The target is the alpha subunit of protocatechuate 3,4-dioxygenase from Spongiactinospora.

Target sequence: MGALEGGATAATPTPSQTVGPFFGHALPYPEGPWAVPEDHPGAIELRGRVLDGAGVPVPDALLEICQPGIFGRCPTDPDGRYVFRTARPATYISMLVFARGLLKPVWTRVYLNDDDPFLATLDEPRRATLVARPEDGFYHFDVRLQGEGETVFLAV

Starting minibinder sequence: GKVDVDRILEAMAKGIEAIDPKDLERLFKVFGEEIFYQYYEIFMKALEDKNEEIIENFKTILEKLLNQ

Modelled complex:
Amino acid sequence: MGALEGGATAATPTPSQTVGPFFGHALPYPEGPWAVPEDHPGAIELRGRVLDGAGVPVPDALLEICQPGIFGRCPTDPDGRYVFRTARPATYISMLVFARGLLKPVWTRVYLNDDDPFLATLDEPRRATLVARPEDGFYHFDVRLQGEGETVFLAV
Amino acid sequence: GKVDVDRILEAMAKGIEAIDPKDLERLFKVFGEEIFYQYYEIFMKALEDKNEEIIENFKTILEKLLNQ
């Protein structure tokens, strides 16, 4: 039970929840991280953090994933963590990240291996930012918004 | 009833003012007003650039958010 429900969407006294109405509407919702049912054949969990240019967790980000017919939405918790349950992608998971400090959201992709032709167009350090790391029971993928190890973002 | 996402997308393509006020209220509720405008700019840019991936993603997002 890796759900973020207790830390992500509750009407909590945390300062980030009182900054403005950004997350006070129906934007995050309890089923958002669970893009597919628990019994979906071959479902995976995708977990990680959103980090700023100094490597500091970003607690007021919103992540959205998309695959054909599949959508998930998860706010980060106070430690910058997110979780999704989704279908294993045929190629990649499309990911969009919003945060109050960004003038525009950033768009990236999450690959589960490094054999995709698009990845071959990138040098190794940049390619590695798009490939999730398999863990015990989930895949790990951090989003680094700037700085050393910055995630490759696609034009939007 | 089921929300007609294609009709909403057609209106969005014409401009923010072409969106039926009730549809705009729905969009604000599921996105948040600030995030909706960010999505709107992304969608309009994707139409201009013919970015099929983003256009299809946005259709999926609207279907899932408006028809749950």
């Amino acid at each position: 039970m890796g759900a973020l429900e207790g830390g992500a969407t509750a009407a909590t006294p945390t300062p980030s929840q009182t900054v403005g109405p950004f997350f006070g509407h129906a934007l995050p919702y309890p089923e958002g991280p669970w893009a597919v049912p628990e019994d979906h054949p071959g479902a995976i969990e995708l977990r990680g953090r959103v980090l700023d240019g100094a490597g500091v967790p970003v607690p007021d980000a919103l992540l959205e994933i998309c695959q054909p017919g599949i959508f998930g939405r998860c706010p980060t918790d106070p430690d910058g963590r997110y979780v999704f349950r989704t279908a294993r992608p045929a190629t990649y998971i499309s990911m969009l990240v919003f945060a109050r400090g960004l003038l525009k959201p950033v768009w990236t992709r999450v690959y589960l291996n490094d054999d995709d032709p698009f990845l071959a167009t990138l040098d190794e350090p940049r390619r590695a930012t798009l490939v999730a790391r398999p863990e015990d029971g989930f895949y790990h993928f951090d989003v680094r918004l700037q700085g050393e190890g910055e995630t490759v973002f696609l034009a939007v | 009833g089921k929300v007609d996402v294609d009709r909403i997308l057609e209106a969005m393509a014409k401009g923010i003012e072409a969106i039926d006020p009730k549809d705009l209220e729905r969009l604000f509720k599921v996105f948040g007003e600030e995030i909706f405008y960010q999505y709107y700019e992304i969608f309009m840019k994707a139409l201009e650039d013919k970015n099929e991936e983003i256009i299809e993603n946005f259709k999926t997002i609207l279907e899932k958010l408006l028809n749950q």

All structures and outcomes described here are computed predictions, and none has been measured by experiment.

## Step 1: Positions 30, 54 and 68

V30I/I54H/Q68S is predicted to weaken affinity greatly, so the starting sequence remains the working design. Originally, binder V30 hydrogen-bonds through its backbone to target R73, I54 rests against target W107, and Q68 grazes target Y29. The mutant cannot be placed on the target with confidence. A polar histidine may suit the tryptophan surface poorly, but its effect is not separated from the others.

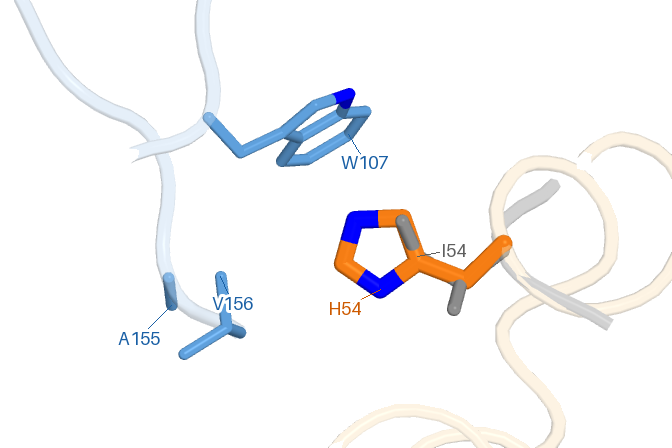
I54H near target W107, A155 and V156, with the old side chain in gray, the new in orange and target residues in blue. Dashes in these pictures mark polar contacts in a single prediction; the text goes by what most predictions agree on, which may be fewer bonds.

## Step 2: Positions 30, 42 and 61

With V30A/I42R/I61A in place, the binder is expected to bind worse, and the set is dropped. Binder A30 loses the backbone hydrogen bond to target R73, and R42 lies against target L96 where isoleucine met P105. A61 still touches target F71, but binder T60 leaves target C66. Smaller hydrophobic side chains and a charge beside leucine could both contribute.

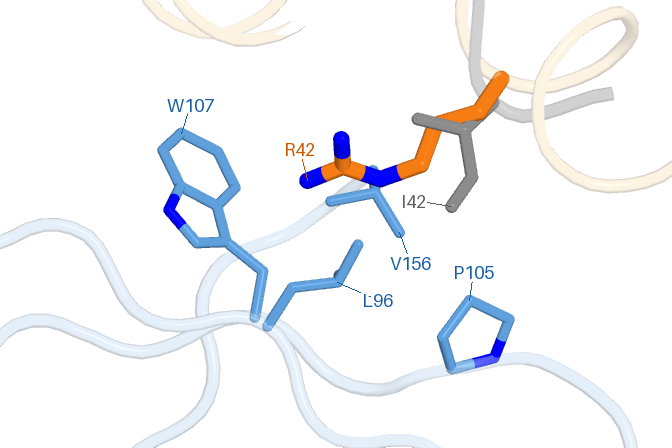
I42R with target L96, P105, W107 and V156.

## Step 3: Position 57

The modelled complex bearing N57E is far looser than that of the working design, which stays unchanged. Like asparagine, the glutamate contacts target C66 and hydrogen-bonds to target S94, and binder K45 even gains contact with target V156. These contacts do not explain the loss.

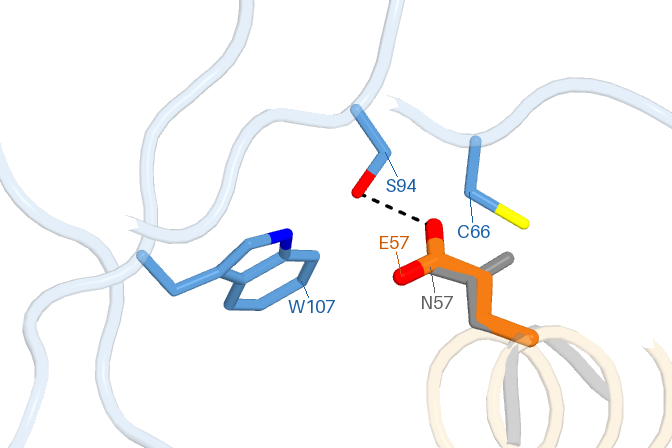
N57E beside target C66, S94 and W107.

## Step 4: Position 39

Once Y39V is made, the predicted interaction is severely undermined, and tyrosine stays. From helix 3, binder Y39 hydrogen-bonds to target E64 and lies against target L96 and F98. No reliable binding arrangement emerges with valine, which is short and nonpolar and presumably supplies neither the reach nor the hydrogen bond.

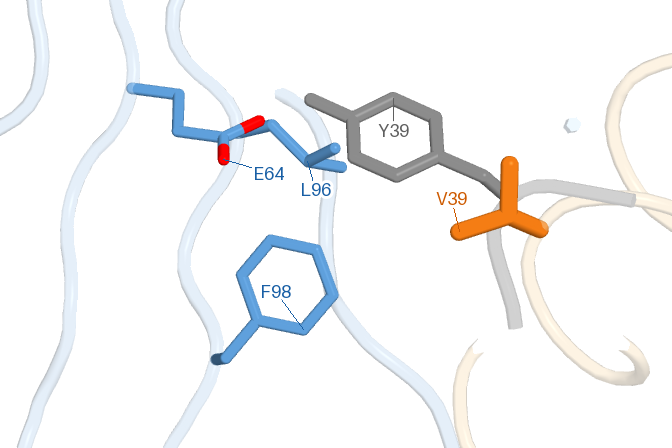
Y39V with target E64, L96 and F98.

## Step 5: Position 53

The E53D variant is predicted to bind far worse and is set aside. Binder E53, on helix 4, forms a salt bridge with target R109, hydrogen-bonds to target Y92, and nestles against that ring and target W107. With aspartate, the binder's placement becomes uncertain. The charge is the same but the chain is a methylene shorter, which suggests that reach matters here.

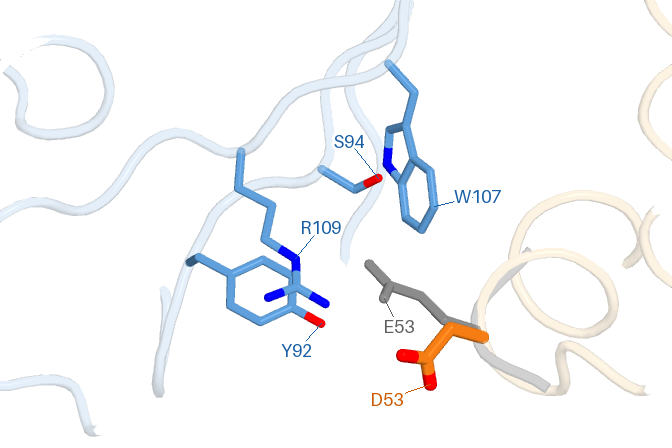
E53D, laid onto the earlier design's pose, with target Y92, S94, W107 and R109.

## Step 6: Position 49

D49N improves predicted affinity and enters the working design. Binder D49 has no steady partner, whereas asparagine touches target V156 and hydrogen-bonds to its backbone. Binder K45 and N51 also reach V156, and N51 meets target W107. The amide can donate a hydrogen bond, and removing the charge may ease repulsion from the end of the target chain at V156.

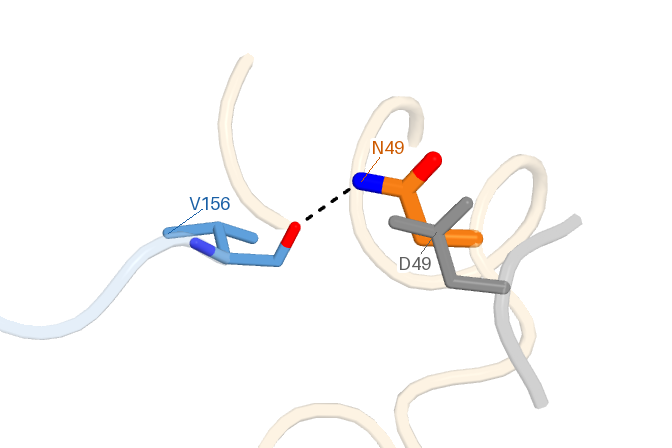
D49N beside target V156.

## Step 7: Positions 39 and 57

With Y39H/N57E in place, the binder is expected to bind better, and both mutations are carried forward. Binder H39 keeps the hydrogen bond to target E64 and the contact with F98, but gives up target L96. E57 retains asparagine's contacts with target C66 and S94. Elsewhere, binder E34 and I35 gain target F22 and L62, respectively, while binder E53 loses a hydrogen bond to S94 and I61 leaves C66.

N57E alone is strongly unfavorable in step 3, so its effect may depend on H39 or the newly adopted N49, or its cost may simply be outweighed.

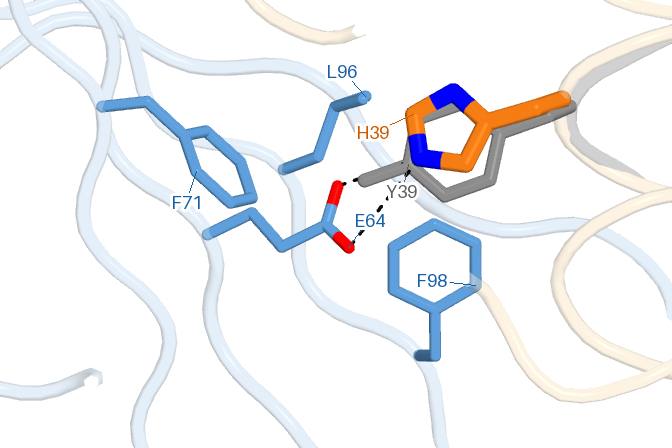
Y39H among target E64, F71, L96 and F98.

## Step 8: Positions 42, 58 and 61

The complex bearing I42L/F58M/I61R is computed to be tighter, and all three mutations join the working design. Binder R61 keeps isoleucine's contact with target F71, reaches target L96 and forms a salt bridge with target E64. Binder H39 stops packing against E64 but retains its hydrogen bond. L42 holds target L96 and V156 while releasing P105, and position 58 has no steady target contact before or after.

Arginine suits an acid surrounded by nonpolar residues, since it has a hydrocarbon stem and a charged tip. It is a plausible source of the gain, though it is not tested alone.

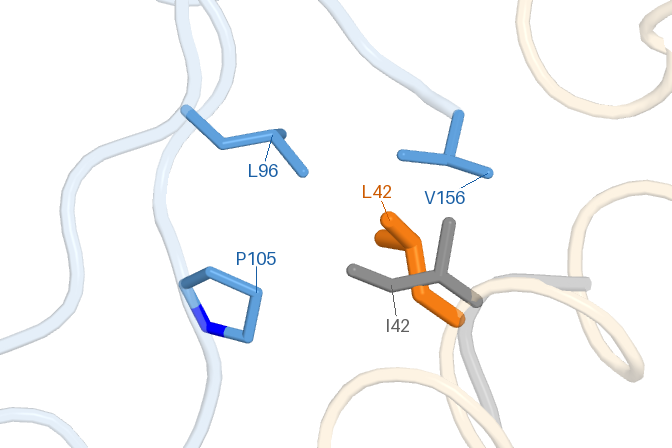
I42L with target L96, P105 and V156.

## Step 9: Position 45

K45M leaves predicted affinity about as it is, and lysine stays. Both side chains rest against target V156, suggesting that this contact uses lysine's hydrocarbon portion and has little need of its charge.

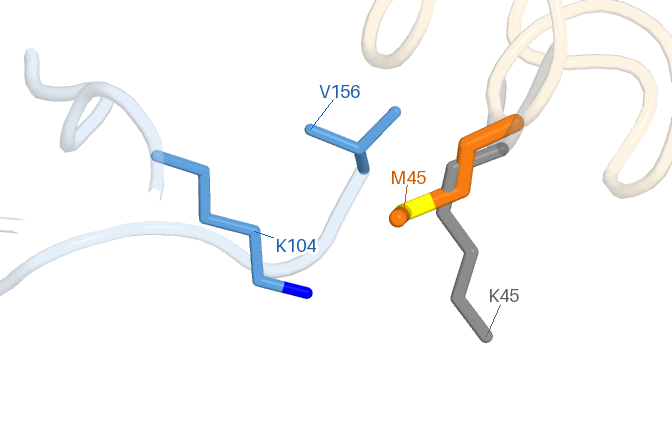
K45M near target K104 and V156.

## Step 10: Positions 35 and 45

With I35V/K45S, the binder is expected to bind about the same, and the working design stands. Binder V35 keeps target F98 but trades F23 and L62 for A26, while S45 only brushes target V156. Both positions appear to tolerate a smaller side chain, although opposing effects could cancel.

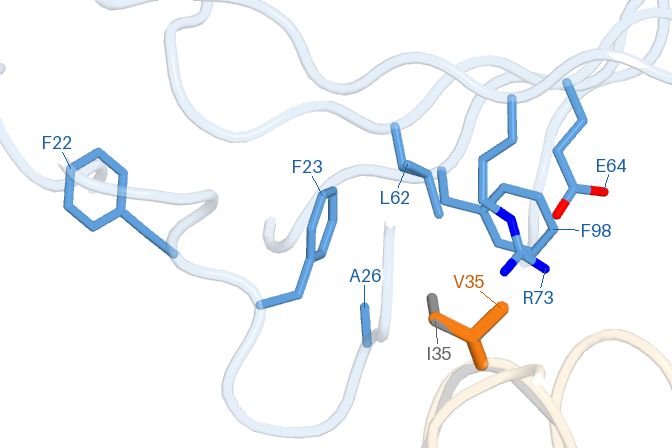
I35V with target F23, A26, L62, F98 and their neighbors.

## Step 11: Positions 38 and 49

The modelled complex with Q38W/N49F is looser, so the pair is not kept. Binder W38 adds target P105 to glutamine's contact with F98, but F49 loses the hydrogen bond to the target V156 backbone and scarcely reaches that residue. Binder K45 also comes close to the like-charged target K104. The lost bond and the repulsion may outweigh the extra aromatic contact.

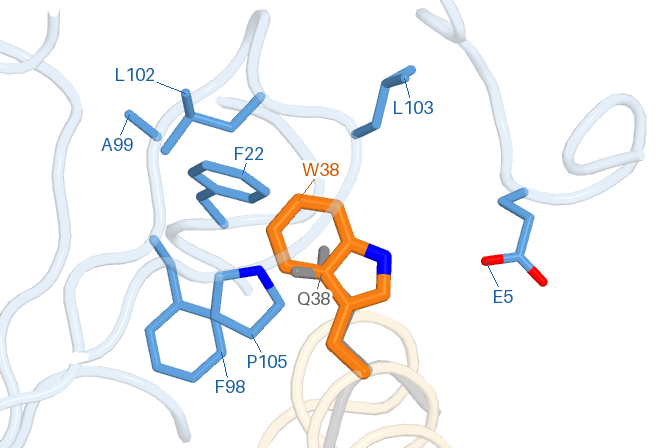
Q38W near target F22, F98, L103 and P105.

## Step 12: Positions 34, 53 and 61

Once E34D/E53R/R61Q is made, the computed interaction is much weaker, and the set is discarded. Binder R53 still hydrogen-bonds to target Y92 but loses target W107 and the salt bridge to R109. Q61 keeps target F71 without L96 or the bridge to E64. D34 gives up only a faint touch on target F22. Binder N51 also leaves W107, while I54 gains target V156. The broken charge pairs are the likeliest cause, though their shares are unknown.

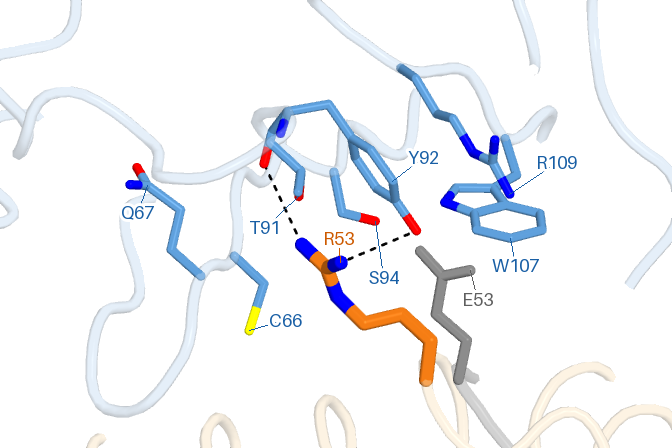
E53R with target Y92, S94, W107, R109 and nearby residues.

## Step 13: Position 57

The E57Q variant is predicted to bind about equally well, and glutamate is retained. Glutamine preserves both the contact with target C66 and the hydrogen bond to target S94. In this background, the negative charge seems dispensable.

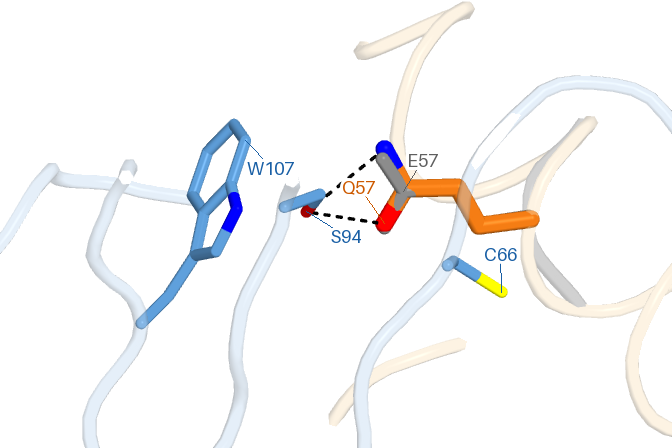
E57Q beside target C66, S94 and W107.

## Step 14: Positions 57 and 61

E57K/R61F sharply lowers predicted affinity and is not adopted. Binder K57 lies against target C66 and L96 but loses the hydrogen bond to S94. F61 contacts target E64, C66 and F71, putting an uncharged ring where arginine formed a salt bridge. Packing apparently cannot replace these polar interactions, though either mutation could dominate the loss.

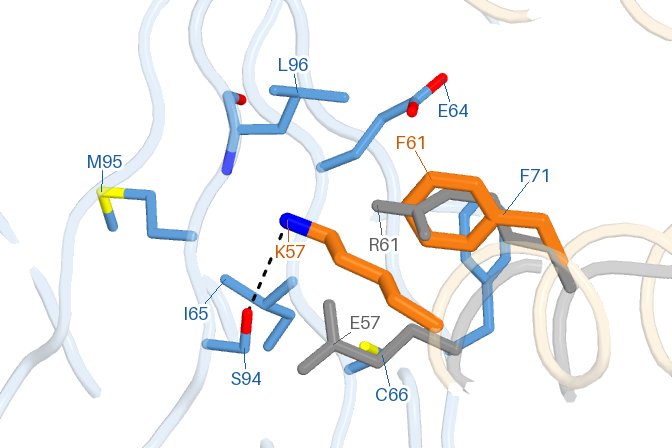
R61F and E57K with target E64, C66, F71, S94 and L96.

## Step 15: Positions 35, 61 and 65

With I35Y/R61M/L65V in place, binding is expected to be worse, and the working design is unchanged. Binder Y35 exchanges target F23 for L27. M61 and V65 both keep target F71, but the former loses target L96 and the E64 salt bridge, and the latter loses target Y29.

The binder also shifts, with its K29 forming a backbone hydrogen bond to target A26 and its F31 meeting target L27 and R73. The missing salt bridge may contribute, but the movement and combined mutations obscure the cause.

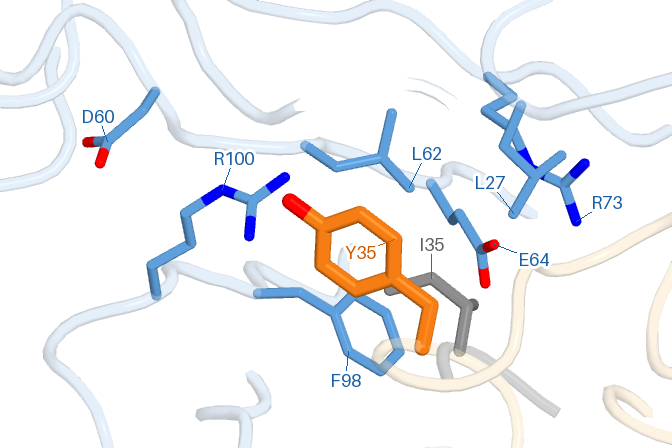
I35Y among target L27, L62, R73 and F98.

## Step 16: Position 57

The complex bearing E57I is predicted to be far looser, so glutamate stays. Isoleucine still touches target C66 but cannot hydrogen-bond to target S94, and the binder moves on the target. Given the tolerance for glutamine, this suggests a need for a polar tip, although isoleucine's branched shape may also fit poorly.

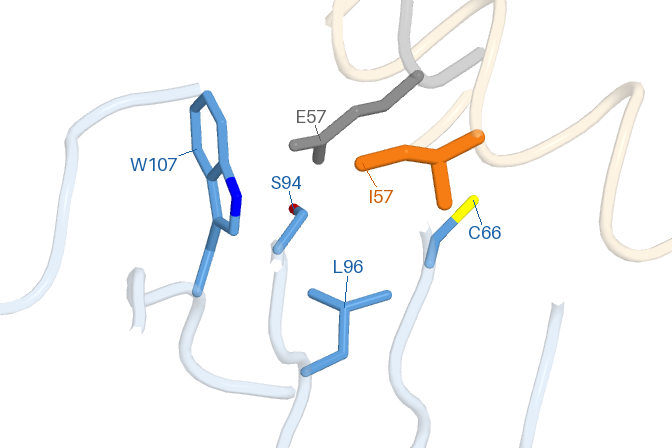
E57I with target C66, S94, L96 and W107.

## Step 17: Position 35

Once I35R is made, the modelled interaction is about as strong as before, and isoleucine is kept. Arginine holds target F98 but loses F23 and L62. Binder K29 gains target F22, while T60 loses target C66. Every residue tried at position 35 reaches F98, and the surrounding contacts appear less important.

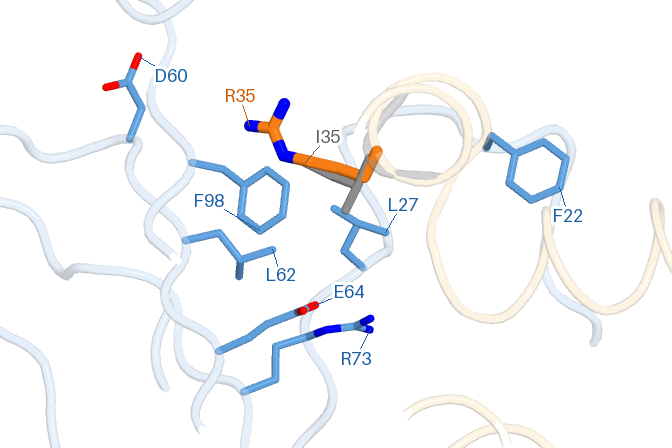
I35R near target F22, L62, E64, R73 and F98.

## The final design

The best design is the one from step 8. It carries Y39H/I42L/D49N/N57E/F58M/I61R and is predicted to bind far better than the start, with a confidently modelled interface.

Final sequence: GKVDVDRILEAMAKGIEAIDPKDLERLFKVFGEEIFYQHYELFMKALENKNEEIIEEMKTRLEKLLNQ

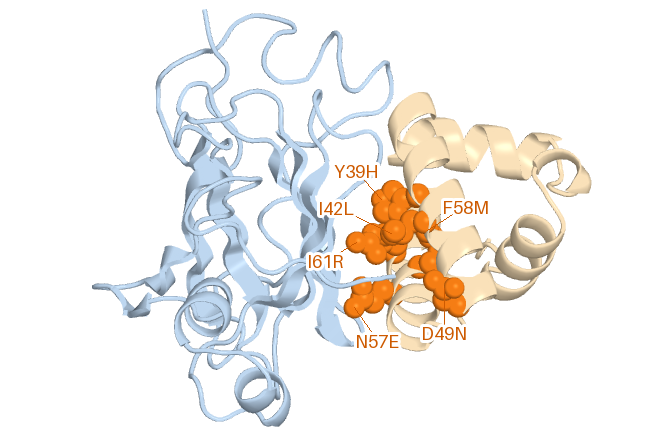
The whole final complex, with the target in pale blue, the binder in pale orange and side chains that differ from the start as orange spheres.

## What the target wants

The predictions favor well-placed polar groups within a hydrophobic face formed by binder helices 3 and 4. Position 53 prefers a glutamate that reaches target Y92 and R109. Target E64 is best served by a hydrogen-bonding ring at binder position 39 and arginine at 61. Asparagine at 49 engages the target V156 backbone and is the only mutation to give a gain on its own. At 57, glutamate or glutamine suits target S94 in the final background, although glutamate fares badly in the starting one.

Around these sites, binder L42 covers target L96 and V156, I54 covers target W107, and L65 covers target Y29 and F71. Hydrophobic side chains appear suitable there, though none is varied alone. Binder positions 35 and 45 are more permissive.

The predictions disfavor shortening the acid at binder position 53, or placing valine at 39 or isoleucine at 57. Combinations that reverse the charge at 53, remove arginine from 61 or put phenylalanine at 49 also lose ground. Across these variants, extra packing does not appear to repay the loss of those polar contacts.